An arginine stands on an exposed strand of bacterial translation initiation factor IF-3, with two more arginines close by. This positively charged patch is part of the site addressed here by an 88-residue minibinder.

Target: MARERSLDLVEVSPNSDPPVCRIMDYGKYKFDQEKKQRIAKKNQHVTQIKEIRFQVGIDDHDYHVKLKHIKEFLEKKDKVRIFLRLRGRELAHKEFATTLMEKIANDLASVGQVDSEAKFMDKTAIMVISPKK

Starting binder: SPPLLESLPYIQEGPLPEGELRISLWFPPEVDPEEVDDELERLAREHGADPVITSYLKFFGGEEFRVFELDFEKKVPSPRDVVEFLAQ

Computed backbone of the complex, before any changes:
């Protein structure tokens, strides 16, 4: 009864083949962790790197929702690592990823600055934005 | 219907806060964040959802975790439905 209160809803083993989905107890830490984060807010903030994903074909609504999250992260003085994976025929159009990354950087220019310009690693483009000083 | 879903602190039935529902999933730090992100996106899309997924490393109790935060818009049909598909 108490055991079945596991909160992990996603496979966690990197060596799964085929993937194994199981419920793990780690999920219940989210509630306790949020409580401790409120207490720690009285202390100096420790910079974190928030990782967020974009897709080349993202629509305007989803784009601005993600942009709002990024602005909130930058306002809290966190760095944001933005990554964008190309899939299928998108791989023949890497300029779409570059264009999107430039748009993101321009739209965030008031609250952040680019620490690391967009770089391609295989199928993924990665860019890091830091909060403005 | 799993009793676990009814007892999750973030998935309780009731008026949703303005804006978003947030579900946090805590993993060992060794997980591949791209693989987990892909799986979370796949599961969410299979159930008609498209949450904003953010991840980061965090220390708690002397241990390090990879935390994924899933932020759902108000148009998610039900917090319970969201947790149920994540339990797959």
């Amino acid at each position: 009864m108490a055991r079945e209160r596991s909160l992990d809803l996603v496979e966690v083993s990197p060596n799964s083949d085929p993937p194994v989905c199981r419920i793990m107890d780690y999920g219940k830490y989210k509630f306790d962790q949020e409580k401790k984060q409120r207490i720690a807010k009285k202390n100096q903030h420790v910079t974190q790197i928030k990782e967020i994903r974009f897709q080349v074909g993202i629509d305007d609504h989803d784009y601005h929702v993600k942009l709002k999250h990024i602005k909130e992260f930058l306002e809290k003085k966190d760095k944001v690592r933005i990554f964008l994976r190309l899939r299928g025929r998108e791989l023949a159009h890497k300029e779409f990823a570059t264009t999107l990354m430039e748009k993101i950087a321009n739209d965030l220019a008031s609250v952040g600055q680019v620490d690391s310009e967009a770089k391609f690693m295989d199928k993924t483009a990665i860019m890091v934005i830091s909060p403005k000083k | 219907s799993p009793p676990l879903l009814e007892s999750l602190p973030y998935i309780q039935e009731g008026p949703l806060p303005e804006g978003e529902l947030r579900i946090s999933l805590w993993f060992p730090p060794e997980v591949d964040p791209e693989e987990v992100d892909d799986e979370l996106e796949r599961l969410a899309r299979e159930h008609g959802a498209d949450p904003v997924i953010t991840s980061y490393l965090k220390f708690f109790g002397g241990e390090e975790f990879r935390v994924f935060e899933l932020d759902f818009e108000k148009k998610v049909p039900s917090p319970r439905d969201v947790v149920e598909f994540l339990a797959q």

At the start, acidic residues on the binder's first helix face the target's Arg53, Arg85 and Arg87, while its third strand pairs with the target's backbone at Glu51. Every structure and outcome here is computed, and none is measured.

## Trial 1: P9R

What happens when arginine replaces proline in the binder's first strand?

Prediction: P9R is expected to enhance affinity greatly. Pro9 has no lasting contact, whereas Arg9 forms a backbone hydrogen bond with the target's Val12, and the binder repositions. Proline lacks an amide hydrogen, so removing it probably frees this strand to pair. The mutation is kept.

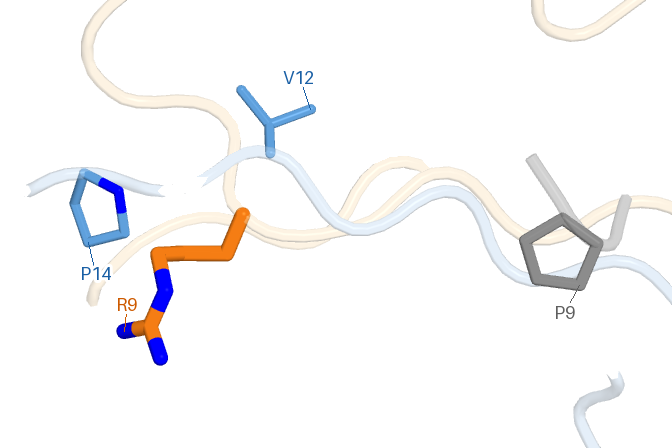
P9R near the target's Val12 and Pro14, with the old binder overlaid on the new pose, the old side chain gray, the new one orange and target residues blue. Here and below, any dashes link polar atoms that lie close in one sampled model; the text follows the consensus of the predictions, so the two can differ.

## Trial 2: L57R + D71Y

How do an arginine in the third strand and a tyrosine in the fourth fare?

Prediction: The modelled interface deteriorates. Neither leucine nor arginine at 57 holds a contact. Tyr71 still rests against the target's His69 but loses the hydrogen bond Asp71 makes to it, a plausible cost.

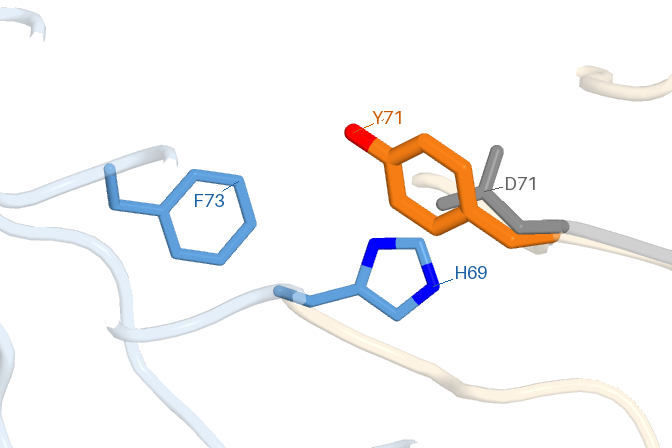
D71Y beside the target's His69 and Phe73.

## Trial 3: P51A + L57R

What if that arginine comes with a loop alanine instead?

Prediction: The score is essentially level. Position 51 stays out of contact, and Arg57 only grazes the target's Gln48. This tolerance points toward D71Y as the previous trial's liability.

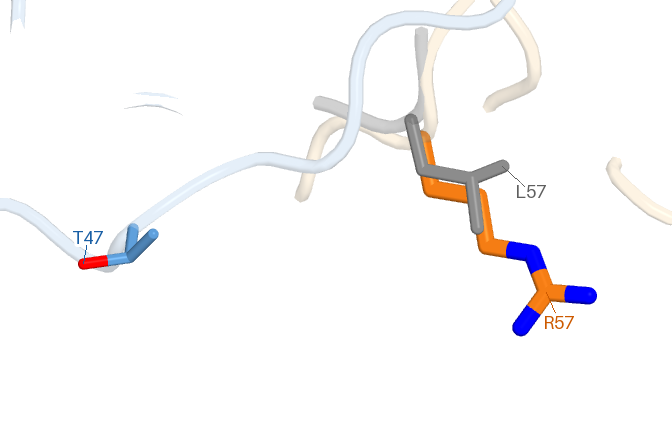
L57R near the target's Thr47.

## Trial 4: T54V + P77L

What comes of two more hydrophobic side chains?

Prediction: The pair is predicted to destabilize the complex. Val54 keeps threonine's contacts with the target's Lys50 and Phe73 and adds Ile52, while position 77 stays off the interface. These contacts do not explain the decline.

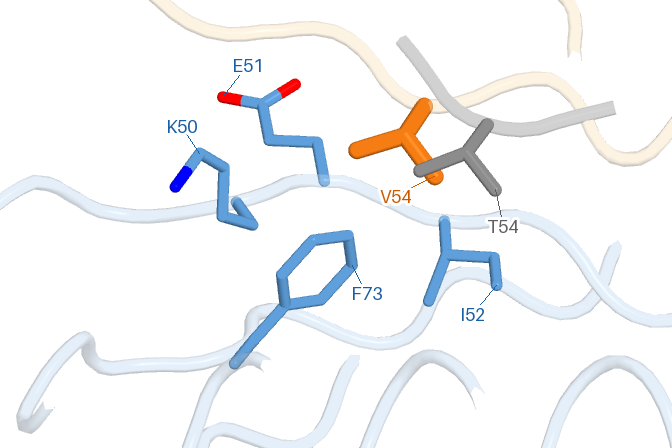
T54V among the target's Lys50, Glu51, Ile52 and Phe73.

## Trial 5: L16D + W26L

What do an aspartate in the first strand and a leucine in the second do?

Prediction: They are expected to reduce affinity sharply. The binder's Trp26 leans on the target's Tyr26, but the smaller leucine loses touch, and the pose moves. Position 16 contacts no target residue either way, though a charge there could disturb the binder's fold.

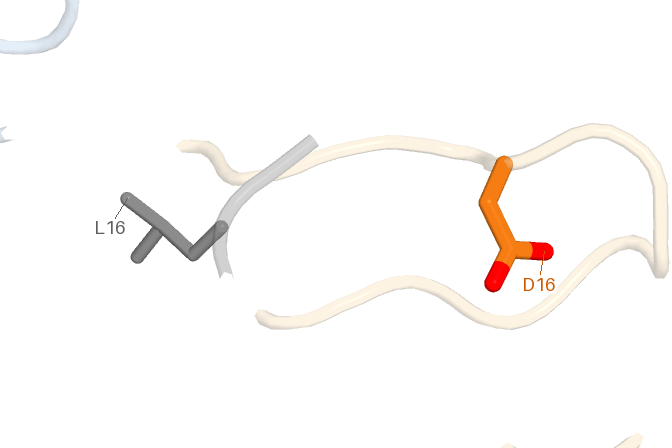
L16D, with the old binder overlaid on the new pose and no target residue near enough to draw.

## Trial 6: L5R + D50R

What follows from placing arginines in two binder loops?

Prediction: The modelled interface improves. Asp50 sits near the target's like-charged Asp62, and Arg50 turns that repulsion into a salt bridge. Arg5 lies against the target's Val12 and Pro19, which leucine only brushes. Either could contribute, and both join P9R in the best design so far.

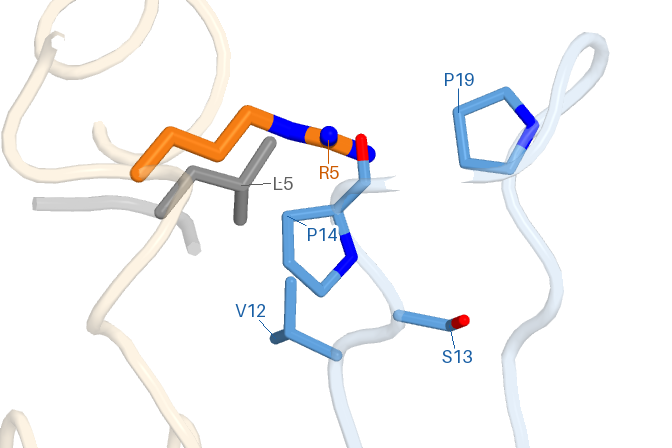
L5R alongside the target's Val12, Ser13, Pro14 and Pro19.

## Trial 7: D37T + G61E

What if the first helix gives up an acid and a loop gains one?

Prediction: This design is far inferior by the score. Thr37 still touches the target's Arg53 but cannot keep aspartate's salt bridge. Glu61 loses glycine's faint contacts with the target's Tyr29 and Gln33, and the pose shifts.

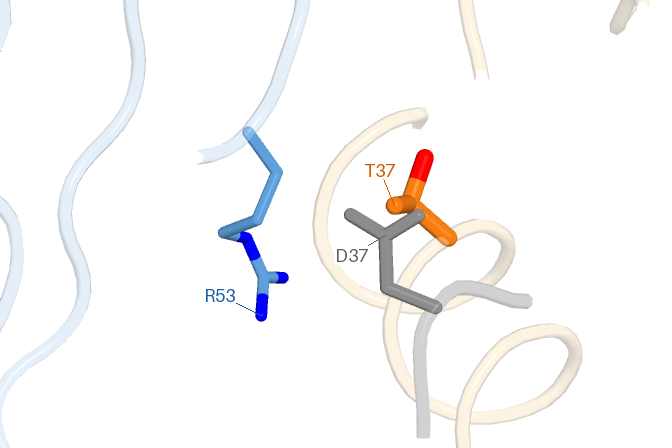
D37T next to the target's Arg53.

## Trial 8: G61E

What does the loop glutamate do alone?

Prediction: G61E is predicted to destabilize the complex. Glu61 merely skims the target's Lys36, the binder moves, and its Ile11 loses backbone pairing with the target's Val10. The loop may need glycine's flexibility. The milder decline than in trial 7 suggests that D37T carries its own cost.

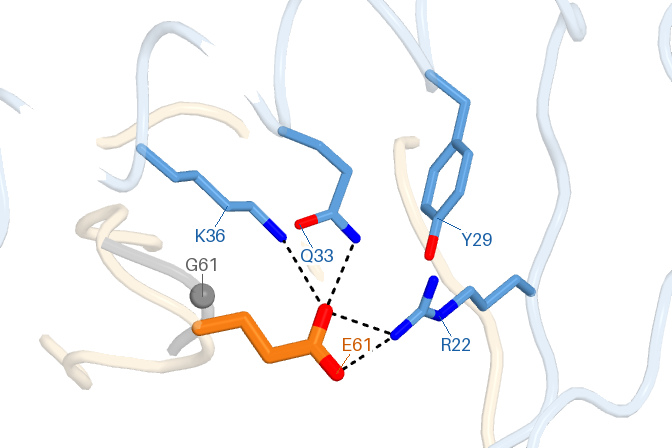
G61E with the target's Arg22, Tyr29, Gln33 and Lys36, the old binder overlaid on the new pose.

## Trial 9: E6D

Does shortening an acid near the binder's N-terminus matter?

Prediction: Expected affinity is about unchanged. Both acids make only glancing contact with the target's Pro14. The binder's Arg50 gains a salt bridge to the target's Asp59 without evident benefit, and E6D is not kept.

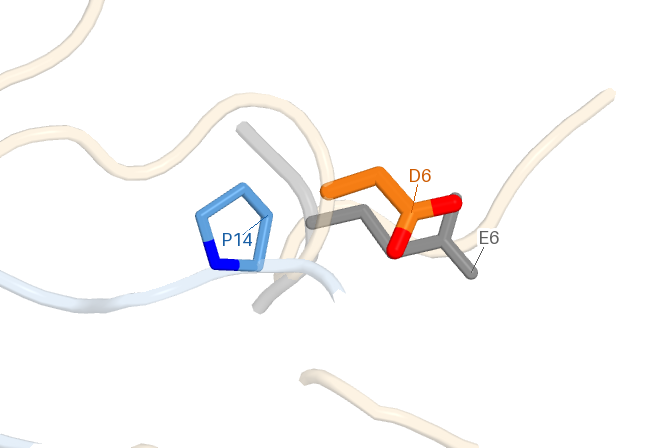
E6D near the target's Pro14.

## Trial 10: E64L + D71Y

How does the fourth strand respond to swapping two acids for hydrophobic residues?

Prediction: The modelled interface deteriorates badly. Position 64 has no lasting contact before or after, while Tyr71 again forfeits the hydrogen bond to the target's His69. The pose shifts, and the binder's Glu34 loses its salt bridge to the target's Arg53. Both D71Y designs fall back, though neither isolates it.

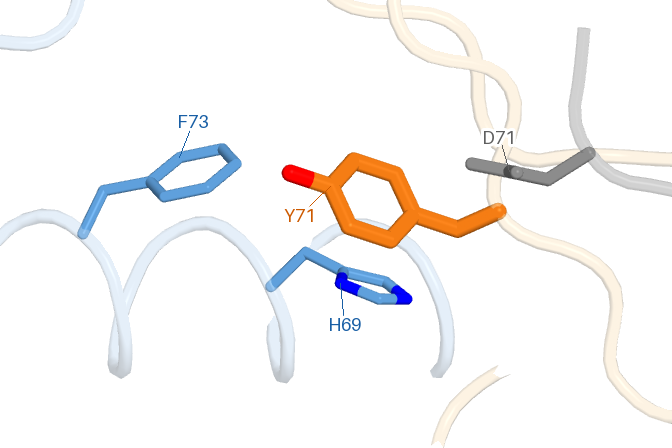
D71Y by the target's His69 and Phe73.

## Trial 11: I53V + T54I

What about a smaller and a larger branched side chain in the third strand?

Prediction: The two designs score about equally. Position 53 remains marginal, while Ile54 adds the target's Ile52 and His69 to threonine's contacts. The binder's Arg50 loses its salt bridge, perhaps offsetting the extra packing. Position 54 apparently can do without a hydroxyl.

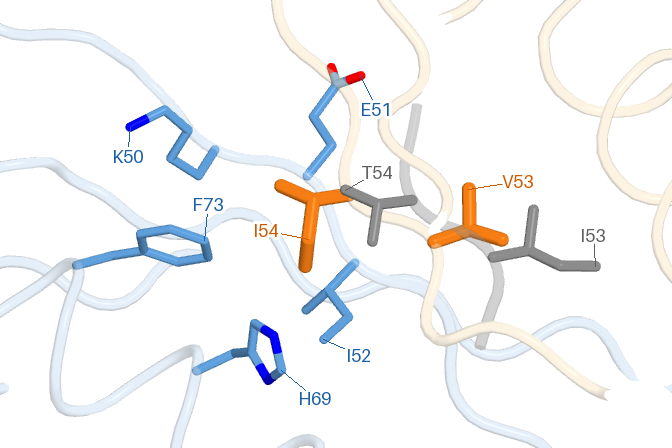
T54I and I53V with the target's Lys50, Glu51, Ile52, His69 and Phe73.

## Trial 12: W26F + V52Y

What happens with a smaller aromatic at 26 and a new one at 52?

Prediction: The result is far inferior by the score, and no reliable binding arrangement emerges. In the best design so far, Trp26 contacts the target's Leu9 and Tyr26, and Val52 nestles against its Val65, Lys66 and His69. Lost packing or crowding could be responsible, but the new contacts are unknown.

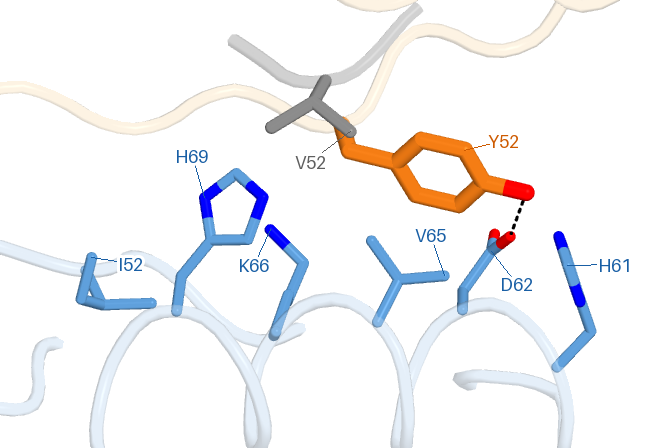
V52Y with the target's Ile52, Val65, Lys66 and His69.

## Trial 13: E6Q + Y56Q

How do glutamines fare in the opening loop and third strand?

Prediction: They are expected to reduce affinity. Gln6, like glutamate, just brushes the target's Pro14. Gln56 still meets the target's Lys50, but may cover it less well than tyrosine's ring, and the binder's Thr54 loses touch with that lysine.

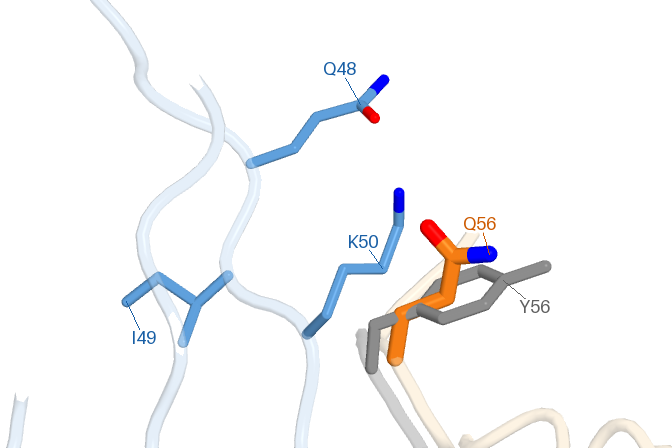
Y56Q beside the target's Gln48, Ile49 and Lys50.

## Trial 14: Q12R + V52N

What do a charge at 12 and an amide at 52 bring?

Prediction: The modelled interface deteriorates. Arg12 trades glutamine's contact with the target's Leu9 for Tyr26 and a salt bridge to Asp8. Asn52 hydrogen-bonds to the target's Lys66 but leaves Val65. The new polar bonds may not repay the lost hydrophobic contact.

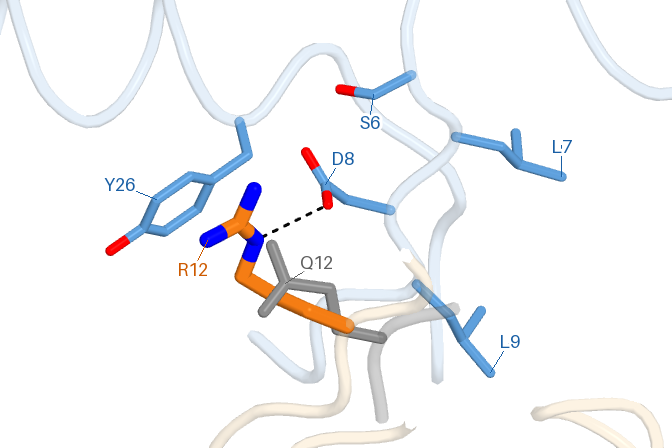
Q12R near the target's Asp8, Leu9 and Tyr26.

## Trial 15: R50E + V52F

What if position 50 turns acidic and position 52 aromatic?

Prediction: The pair is predicted to destabilize the complex. Glu50 replaces the salt bridge to the target's Asp62 with like-charge proximity, a likely penalty. Phe52 reaches the target's Ile52 and Phe73 but gives up Val65, and its own effect is unresolved.

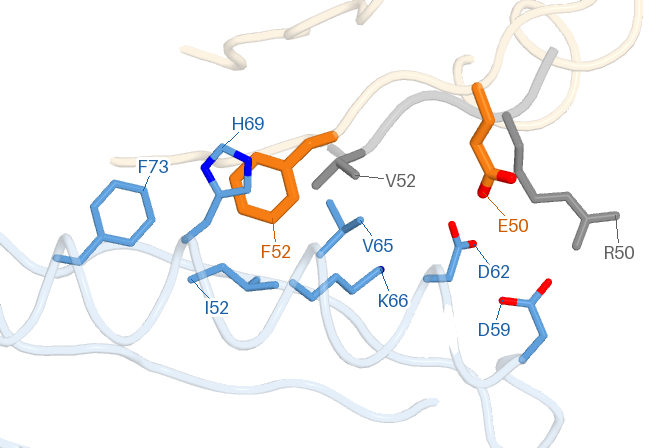
V52F and R50E with the target's Ile52, Asp62, Val65 and Phe73.

## Trial 16: P33A

Does replacing the proline in the first helix matter?

Prediction: The score hardly moves. Either residue only grazes the target's Arg53. The binder's Glu34 loses its salt bridge to that arginine, which appears dispensable, and P33A is set aside.

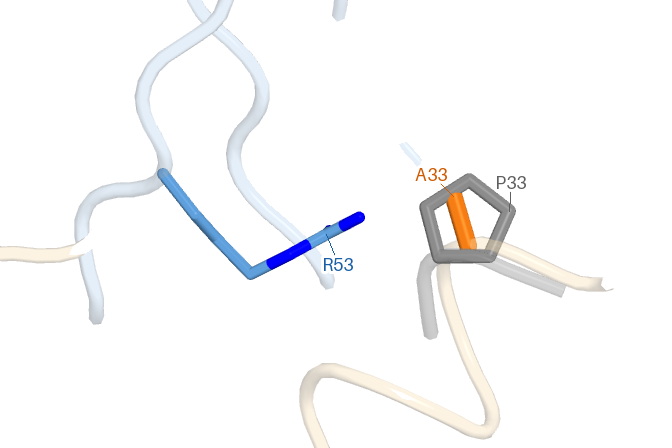
P33A near the target's Arg53.

## Trial 17: E41Q + R50K

What do two conservative substitutions do?

Prediction: Expected affinity stays about the same. Gln41 drops glutamate's hydrogen bond to the target's Gln55, while Lys50 preserves the salt bridge to its Asp62. Either positive side chain seems to serve, and neither mutation is kept.

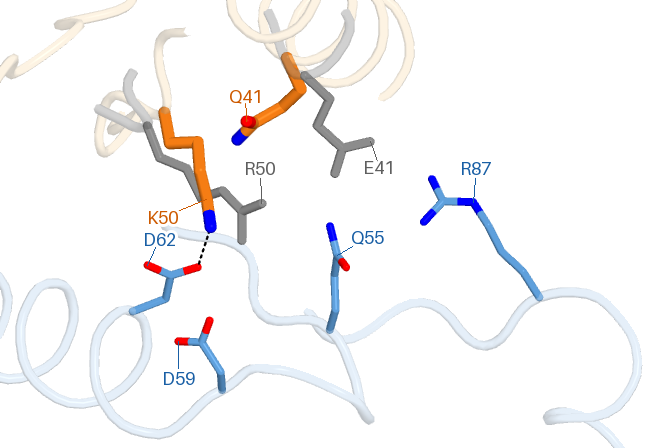
R50K and E41Q with the target's Gln55, Asp59, Asp62 and Arg87.

## What the target wants

The best design overall comes from trial 6 and carries L5R + P9R + D50R. It is far superior to the start by the score, with a confidently predicted interface.

Final binder: SPPLRESLRYIQEGPLPEGELRISLWFPPEVDPEEVDDELERLAREHGARPVITSYLKFFGGEEFRVFELDFEKKVPSPRDVVEFLAQ

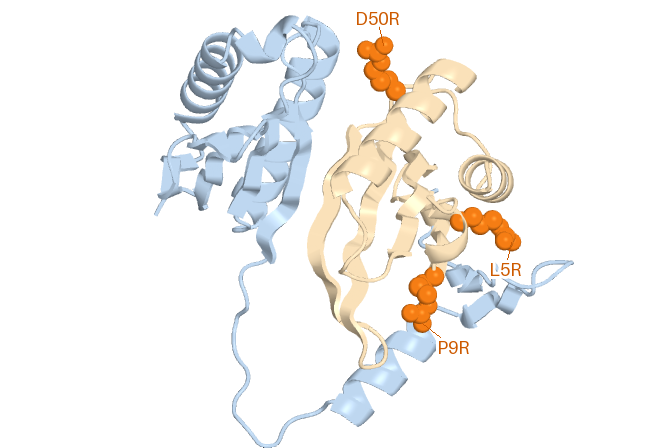
The final complex, with the target pale blue, the binder pale orange and side chains that differ from the start as orange spheres.

The predictions favor backbone pairing at two places: binder residues 9 and 11 with the target's Val12 and Val10, and binder Ser55 with the target's Glu51. They also favor matched charges, with binder acids at 34, 37 and 38 facing the target's arginines, and arginine or lysine at 50 facing its Asp62.

On evidence from paired mutations, the preferred binder side chains are a large aromatic at 26 for the target's Leu9 and Tyr26, a compact valine at 52 against its helix, tyrosine at 56 over its Lys50, and aspartate at 71 for its His69. Arg5 and Phe60 supply further packing, although neither is tested alone.

The predictions argue against proline at binder position 9, glutamate in place of Gly61, an acid at 50, and aromatic or polar replacements for Val52. Extra contacts alone do not ensure a better modelled complex.